The target is a predicted peroxiredoxin from Actinomycetes, and the sequence used here may be just one domain of the protein. Its binding site combines an exposed stretch of strand with neighbouring helices and loops, a mixture of nonpolar and charged surface.

Target sequence: MTTSETTTSETTTSRTTAGETPGKAVINLSTGLEDPERVTVAFLVAVGAAEQGRPTMMFLAKEATRVAVSGIAVGTACEGCPPLPELLDRYERAGGRYLVCPVCVQAKKLDTGNLIAGAEVGGTVPLWNWIGPGNATTFSY

Starting design, an 80-residue minibinder: QKGDVFAGYPFLKDENGKYVLEFSARAYENGKFKELQYEEKAFDKKSERIDYFVKESEKYLKEYGFEKYLKFLKEIKERN

A model of the two together, with the target as the first chain:
Amino acid sequence: MTTSETTTSETTTSRTTAGETPGKAVINLSTGLEDPERVTVAFLVAVGAAEQGRPTMMFLAKEATRVAVSGIAVGTACEGCPPLPELLDRYERAGGRYLVCPVCVQAKKLDTGNLIAGAEVGGTVPLWNWIGPGNATTFSY
Amino acid sequence: QKGDVFAGYPFLKDENGKYVLEFSARAYENGKFKELQYEEKAFDKKSERIDYFVKESEKYLKEYGFEKYLKFLKEIKERN
């Protein structure tokens, strides 16, 4: 019976027609601030997933790895979109996580002492471990 | 007002302990991004890199009407 799960986890009420934890989401982002609009859209999708109670992972590669360095989001805007720092804050409060590609971190010499909250350096092995044996819905940007 | 985009790219230091900042500031004008400032700069201390990034970003955020973002610069500085 899932009624108590719904009650106990009221904030996750999207579940529960019969043991229905929302499936995992993976948002792959390989575009950085060379296309700020694409980055913003990726975060809108990720926030949407996390705020509906889906376990959500953003996998950051290529230029997108720079988004994980805390200074870089401040001046990013798209016309008519929420500011990217607000989207990052919403994502993190909703329990969203990041994996930042270690090959790209090394190649770009990124300062991993200043990663944004919820971000860890990790490649495809921890990504697949996080996904686990089930399916995940994926989006790529 | 235009949709302006600013980006700072803090890189890790070289093998001698320098802290590198790639700074790019751009403004959106007439349907295109216009580069206002681009530089790559090395600092002896991490705090100097962040202070420079914050100072230059604040200038452009104020100039282009993004004052609501200044709180995020304060948060970044406090982390360093």
């Amino acid at each position: 019976m899932t009624t108590s799960e719904t009650t106990t986890s009221e904030t996750t009420t999207s579940r529960t027609t019969a043991g229905e934890t929302p499936g995992k989401a993976v948002i792959n982002l390989s575009t950085g601030l060379e296309d700020p609009e694409r980055v913003t859209v990726a975060f809108l999708v990720a926030v949407g997933a996390a705020e509906q109670g889906r376990p959500t992972m953003m996998f950051l590669a290529k230029e997108a790895t720079r988004v994980a360095v805390s200074g870089i989001a401040v001046g990013t805007a798209c016309e008519g979109c929420p500011p990217l720092p607000e989207l990052l804050d919403r994502y993190e409060r909703a329990g969203g996580r990041y994996l930042v590609c270690p090959v790209c971190v090394q190649a770009k010499k990124l300062d991993t002492g200043n990663l944004i909250a919820g971000a860890e350096v990790g490649g495809t092995v921890p990504l697949w471990n996080w996904i686990g044996p089930g399916n995940a819905t994926t989006f790529s940007y | 007002q235009k949709g302006d985009v600013f980006a700072g790219y803090p890189f890790l230091k070289d093998e001698n302990g320098k802290y590198v900042l790639e700074f790019s500031a751009r403004a959106y004008e007439n349907g295109k991004f216009k580069e206002l400032q681009y530089e790559e700069k090395a600092f002896d201390k991490k705090s100097e890199r962040i202070d420079y990034f914050v100072k230059e970003s604040e200038k452009y955020l104020k100039e282009y009407g993004f004052e609501k973002y200044l709180k995020f610069l304060k948060e970044i500085k406090e982390r360093n």

The target strand runs from G71 to T76. Around it lie target residues L33 and P36, a helix carrying R66 and V69, the A77 to E79 loop, a helix spanning P85 to E92, and the K109 to I116 loop. All structures and binding effects here, however plausible, are computed rather than measured. Each design is made from and compared with the reference, meaning the best design so far, initially the starting one.

The first design carries D4L in the binder's first strand, where the aspartate only grazes target G75 and A77. The binder bearing D4L is predicted to engage the target far more tightly than the reference does, and it becomes the new reference. The binder repositions, L4 forms a backbone hydrogen bond with target A77, binder V5 meets target L33, and binder P10 bonds to the backbone of target D111. Replacing a carboxylate with a nonpolar group probably lets this strand lie closer to the target.

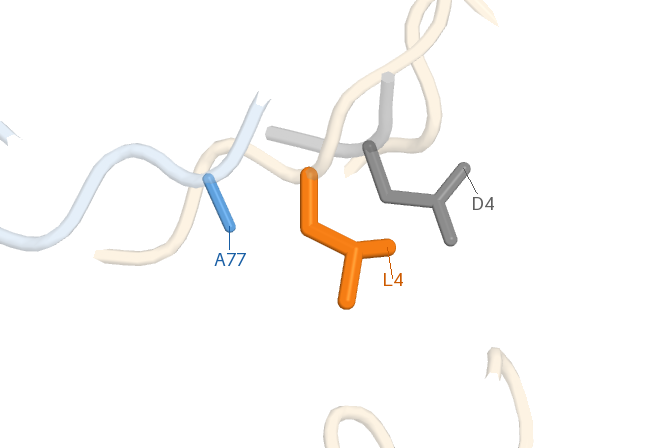
D4L beside target A77, with the old side chain in gray, the new one in orange and the target in blue. The close-ups each come from a single predicted structure, whose polar contacts are dashed; some don't hold up in repeat predictions, and the text doesn't count them.

K2V+Y28Q changes a binder lysine whose backbone bonds to that of target E79, and a second-strand tyrosine that hydrogen-bonds to target E37. According to the prediction, this variant binds about as well as the reference, which stays. V2 rests against target E37, T76 and C78, while Q28 hardly reaches E37. A gain may offset a loss, or neither position may matter much.

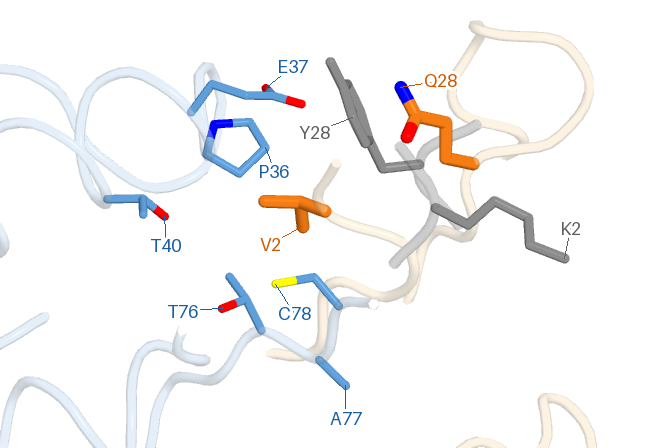
K2V+Y28Q near target E37, T76 and C78, with the old binder overlaid on the new pose.

L4E replaces the leucine whose backbone bonds to target A77. Introduce it and what you get is a large decline in predicted binding, so L4 stays. E4 touches target C78, but the binder shifts, V5 leaves target L33 and P36, and P10 loses its bond to target D111. Like aspartate, glutamate is probably costly to take out of water here.

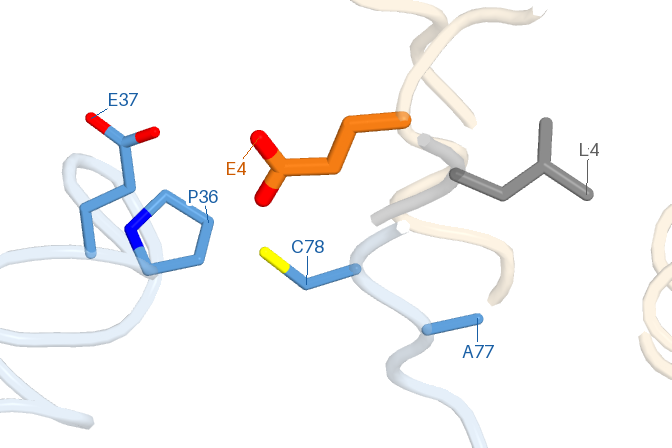
L4E near target E37, A77 and C78, with the old binder superimposed on the new pose.

K2R alters the lysine in the binder's opening loop, backbone-bonded to target E79. In this variant, the modelled interaction is essentially preserved, and the reference is unchanged. R2 keeps the backbone bond and adds a salt bridge to E79. A charge pair near a chain end may earn little because water competes for both partners.

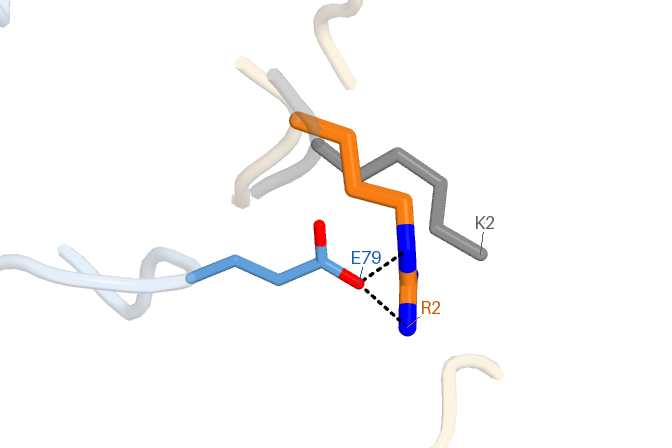
K2R beside target E79.

P10V+N80Q changes a first-strand proline that lies against target V69, S70 and D111 and bonds to the D111 backbone, plus the terminal asparagine, which bonds to the backbone of target G71. The binder bearing both is predicted to engage the target less tightly than the reference does, and is set aside. In a shifted pose, V10 contacts target R66 and Q80 bonds to target N114. Losing the proline's contacts may be responsible, though this pair cannot establish that.

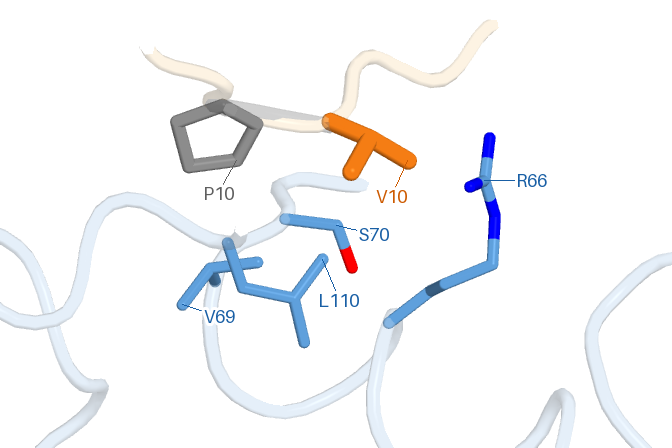
P10V among target R66, V69, S70 and L110, with the old binder laid onto the new pose.

In L12I+F33W, the original loop leucine touches target K109 and D111 and bonds to the K109 backbone, while the third-strand phenylalanine rests on target P36. According to the prediction, this variant binds better than the reference, and both mutations are carried forward. I12 and W33 keep the same partners, so the contacts do not explain the gain. A broader ring over P36 or a stiffer loop could each contribute.

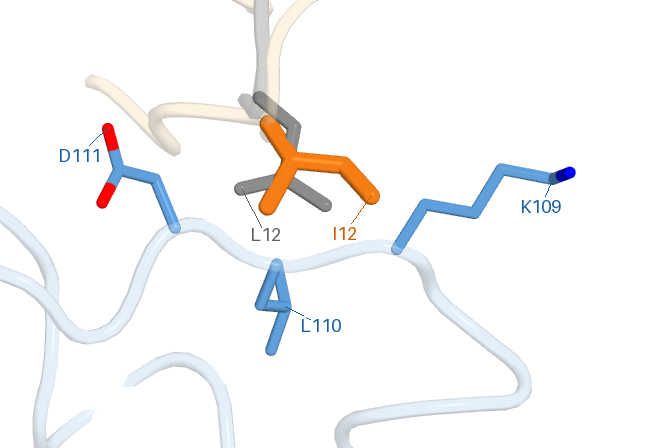
L12I beside target K109, L110 and D111.

E22D+R49I alters the binder's salt bridges from second-strand E22 to target R66 and from first-helix R49 to target D111. Introduce the pair and you get a steep decline in computed binding, so neither is kept. Neither new residue holds a lasting target contact, the pose moves, and binder P10 comes away from D111. Aspartate is probably too short for its bridge and isoleucine has no charge, but their shares of the loss are unknown.

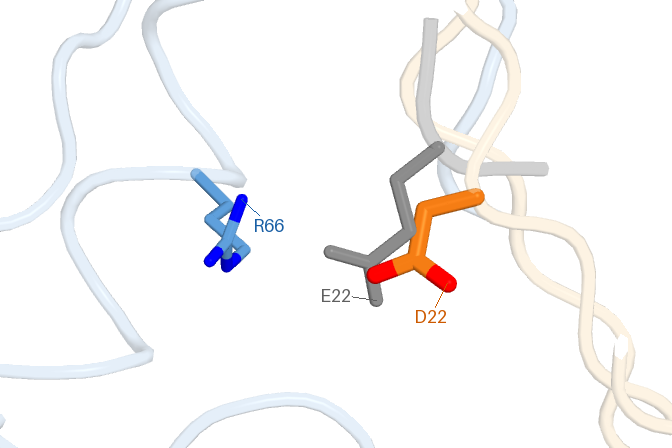
E22D beside target R66.

W33H exchanges the tryptophan lying on target P36. In this variant, the predicted interaction is weakened, and W33 stays. H33 only brushes target E34 and P36, and as the binder shifts, its P10 leaves target V69 and D111. A smaller, more polar ring probably covers the target proline less well.

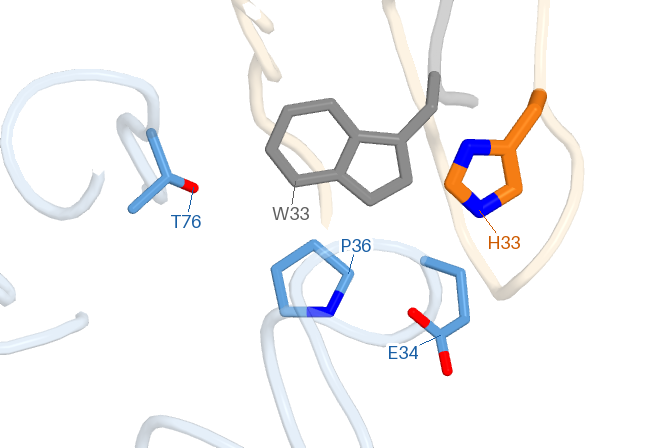
W33H near target E34, P36 and T76.

Y69A changes a tyrosine in the binder's second helix that sits against target P83. The binder bearing Y69A is expected to engage the target far less tightly than the reference does, and is dropped. A69 makes no consistent contact. Aromatic rings stack well on proline, and a methyl group probably cannot span the gap.

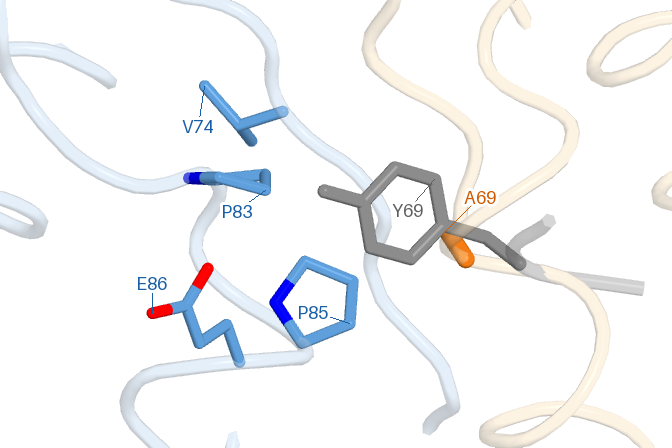
Y69A near target V74, P83, P85 and E86.

P10V now comes alone, replacing the proline that touches target V69 and D111 and bonds to the D111 backbone. According to the prediction, this variant binds worse than the reference, so P10 stays. V10 again trades those partners for target R66, showing that the mutation is unfavorable without N80Q. Proline's constrained backbone may hold the strand in a shape that meets D111.

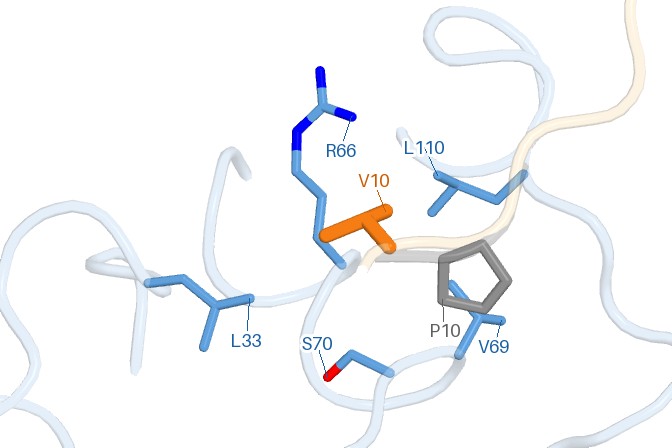
P10V near target R66, V69 and S70, with the old binder overlaid on the new pose.

L4T replaces a leucine that, in the current reference, makes backbone hydrogen bonds with target V74 and G75. Introduce it and the result is a large fall in predicted binding, so the reference stands. T4 only skims target A77, C78 and E79, and the pose changes. Threonine is uncharged and suits strands, so charge alone cannot explain this position, which seems to prefer a sizeable nonpolar side chain.

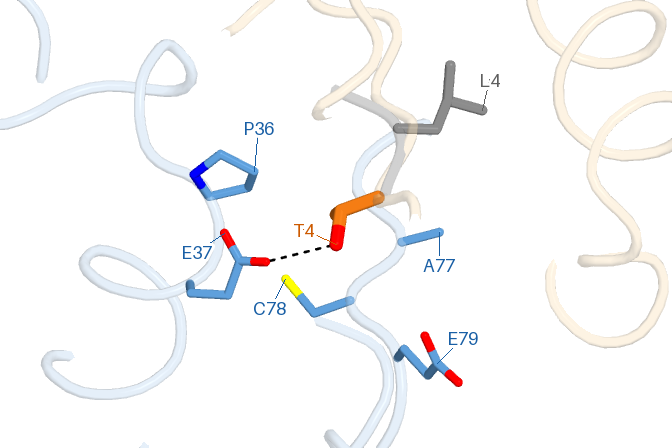
L4T near target A77, C78 and E79, with the old binder superimposed on the new pose.

Y9R swaps a first-strand tyrosine lying against target R66 and S70. In this variant, the modelled interaction is greatly weakened, and Y9 is retained. R9 still touches R66, but brings a positive charge close to it, and the salt bridge from binder E22 to R66 disappears. Repulsion between the arginines is the likely cause.

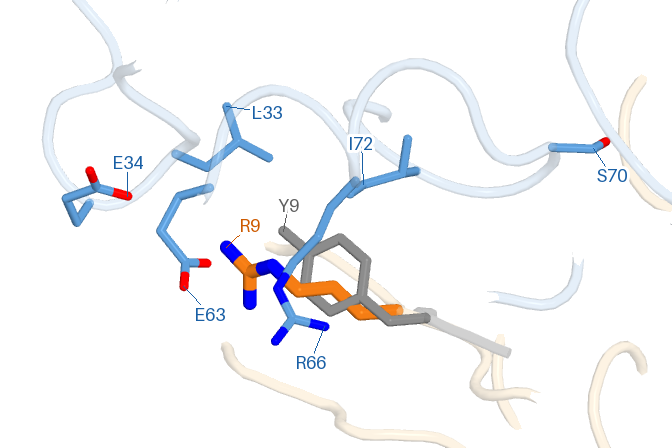
Y9R among target E63, R66, S70 and I72.

G3Y+F6V changes two first-strand residues, a glycine in faint contact with target T76 and a phenylalanine resting on target A73 and V74. The binder bearing both is predicted to engage the target more tightly than the reference does, and takes its place. Y3 hydrogen-bonds to target E37 and lies against E37, A77 and C78, while V6 touches A73 and V74 only lightly. The added tyrosine surface is a plausible explanation, but neither mutation is tested alone.

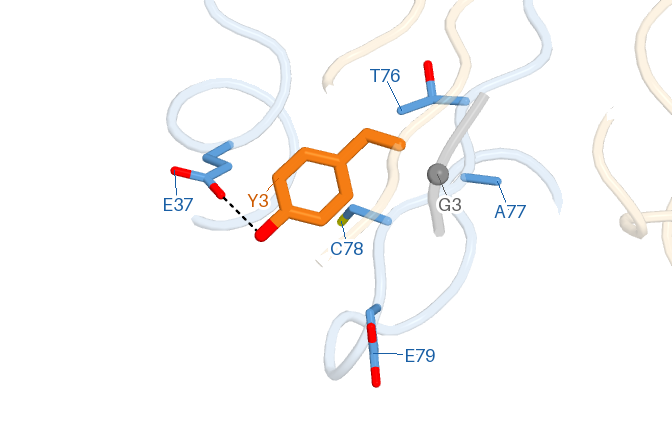
G3Y beside target E37, T76, A77, C78 and E79.

P10L puts leucine in place of the proline that contacts target V69 and bonds to target D111. According to the prediction, this variant binds worse than the reference, and it is not kept. L10 instead hydrogen-bonds to target S70 and touches target I72, while binder F11 leaves target L110. As with valine, new contacts apparently fail to make up for the lost hold on the D111 loop.

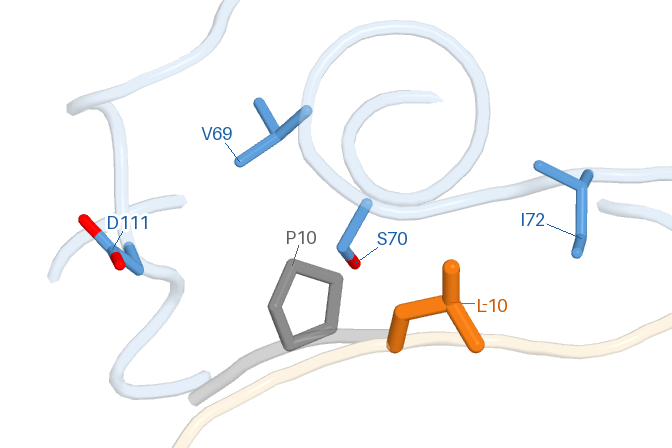
P10L among target V69, S70, I72 and D111.

Q1N+Y69S alters the binder's first residue, which scarcely meets target E79, and the tyrosine now resting on target A77 and P83. Introduce these and you get a sharp decline in expected binding, so both are discarded. N1 remains marginal, and S69 only grazes target V74, A77 and P83. Given the Y69A result, the missing ring is the likelier cause.

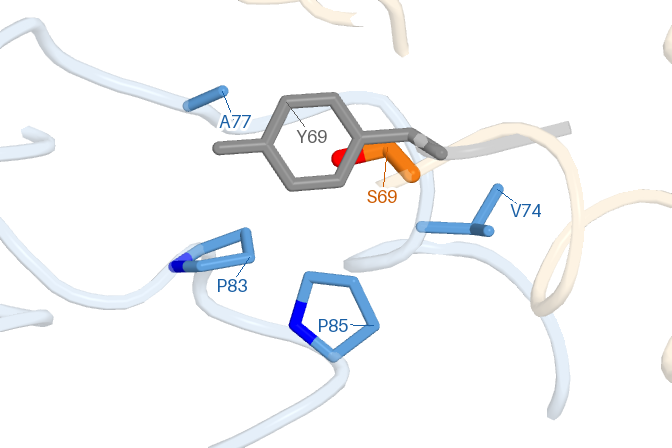
Y69S near target V74, A77, P83 and P85.

A7L enlarges a first-strand alanine in slight contact with target L33. In this variant, the computed interaction is much weakened, and A7 stays. L7 reaches target L33 and I72, but along the same binder strand, Y3, V5 and F11 lose their packing against target A77, L33 and L110, respectively. The extra bulk may act as a wedge, gaining local contact while unsettling its neighbours.

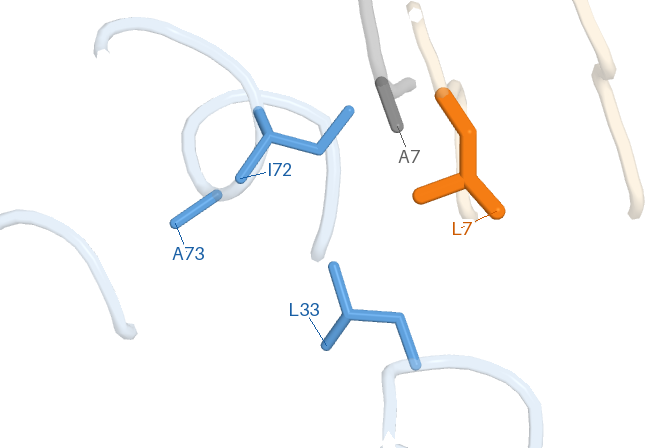
A7L beside target L33, I72 and A73.

R26M replaces a second-strand arginine that hydrogen-bonds to the backbone of target L33. The binder bearing R26M is predicted to engage the target less tightly than the reference does, so R26 remains. M26 lies on target P36, but its side chain cannot donate a hydrogen bond, and the nonpolar contact seems an insufficient substitute.

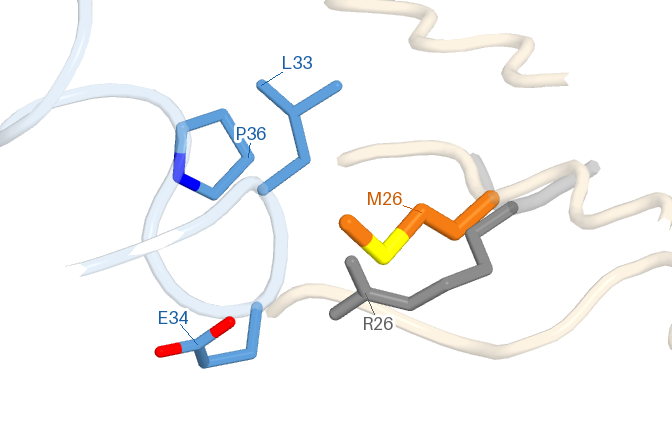
R26M near target L33, E34 and P36.

E75K reverses the charge of a second-helix binder residue with no stable target contact. According to the prediction, this variant binds better than the reference and replaces it. K75 forms salt bridges with target D89 and E92. Unlike K2R, which keeps its charge, this mutation probably turns repulsion from an acidic patch into attraction.

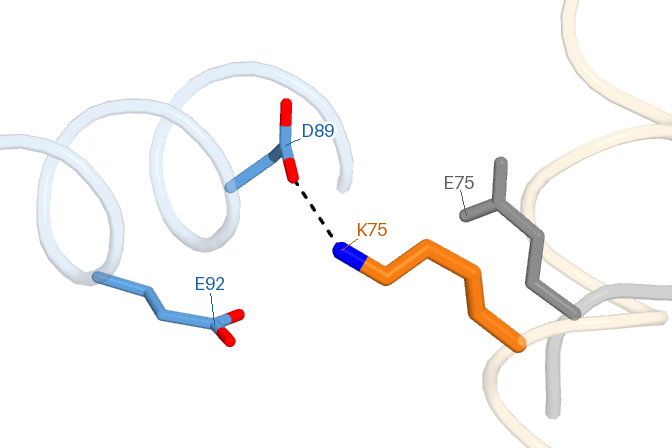
E75K beside target D89 and E92.

E22Y+F72Q changes the glutamate paired with target R66 and a second-helix phenylalanine lying across target P85, E86 and D89. Introduce both and what you get is a decline in predicted binding, so the reference holds. Y22 finds no regular partner, and binder Q72 touches target I72 and P85 but leaves E86 and D89. The lost salt bridge, the lost aromatic cover, or both could account for this.

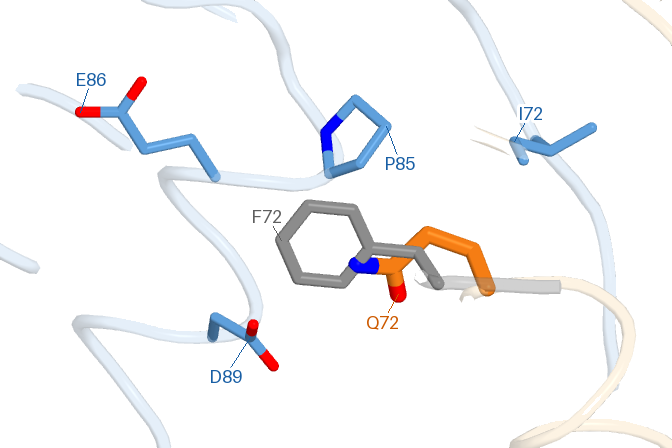
F72Q near target I72, P85, E86 and D89.

The best design overall carries G3Y+D4L+F6V+L12I+F33W+E75K. It is predicted to bind far better than the starting design, and its interface is modelled with confidence.

Final sequence: QKYLVVAGYPFIKDENGKYVLEFSARAYENGKWKELQYEEKAFDKKSERIDYFVKESEKYLKEYGFEKYLKFLKKIKERN

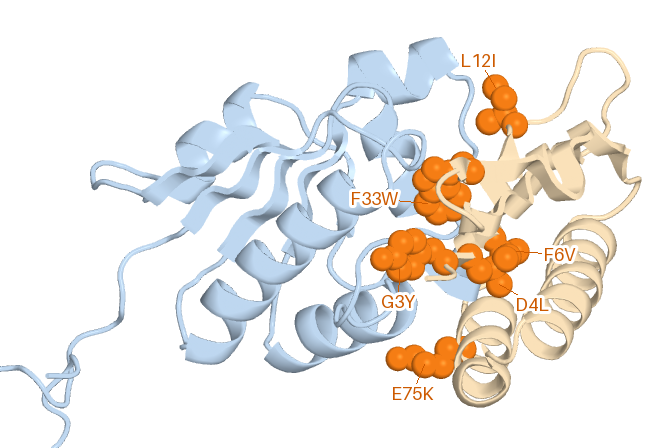
The whole final complex, with the target in pale blue, the binder in pale orange and side chains that differ from the start as orange spheres.

Against this target, the predictions favor a binder whose first strand pairs with the target's G71 to T76 strand, here through backbone hydrogen bonds from L4, V6 and G8. Along that binder strand they prefer nonpolar leucine at 4, a small residue at 7, an uncharged aromatic at 9 beside target R66, and proline at 10 against target V69 and D111. Tyrosine at 3 covers target T76 to C78, although its benefit is seen only together with V6.

Around the strand, the predictions favor large aromatic rings on target prolines: binder Y69 on P83, W33 on P36 and, less certainly, F72 on P85. They also favor matched polar partners, with binder R26 bonding to the target L33 backbone and binder K75 facing target D89 and E92. The salt bridges from binder E22 to target R66 and from binder R49 to target D111 look worth keeping, though that evidence comes from paired mutations.

The binder changes to avoid, by these predictions, are acidic or small polar residues at 4, bulk at 7, positive charge at 9, replacement of the proline at 10, loss of the hydrogen-bond donor at 26, and smaller side chains in place of the large rings at 33 and 69.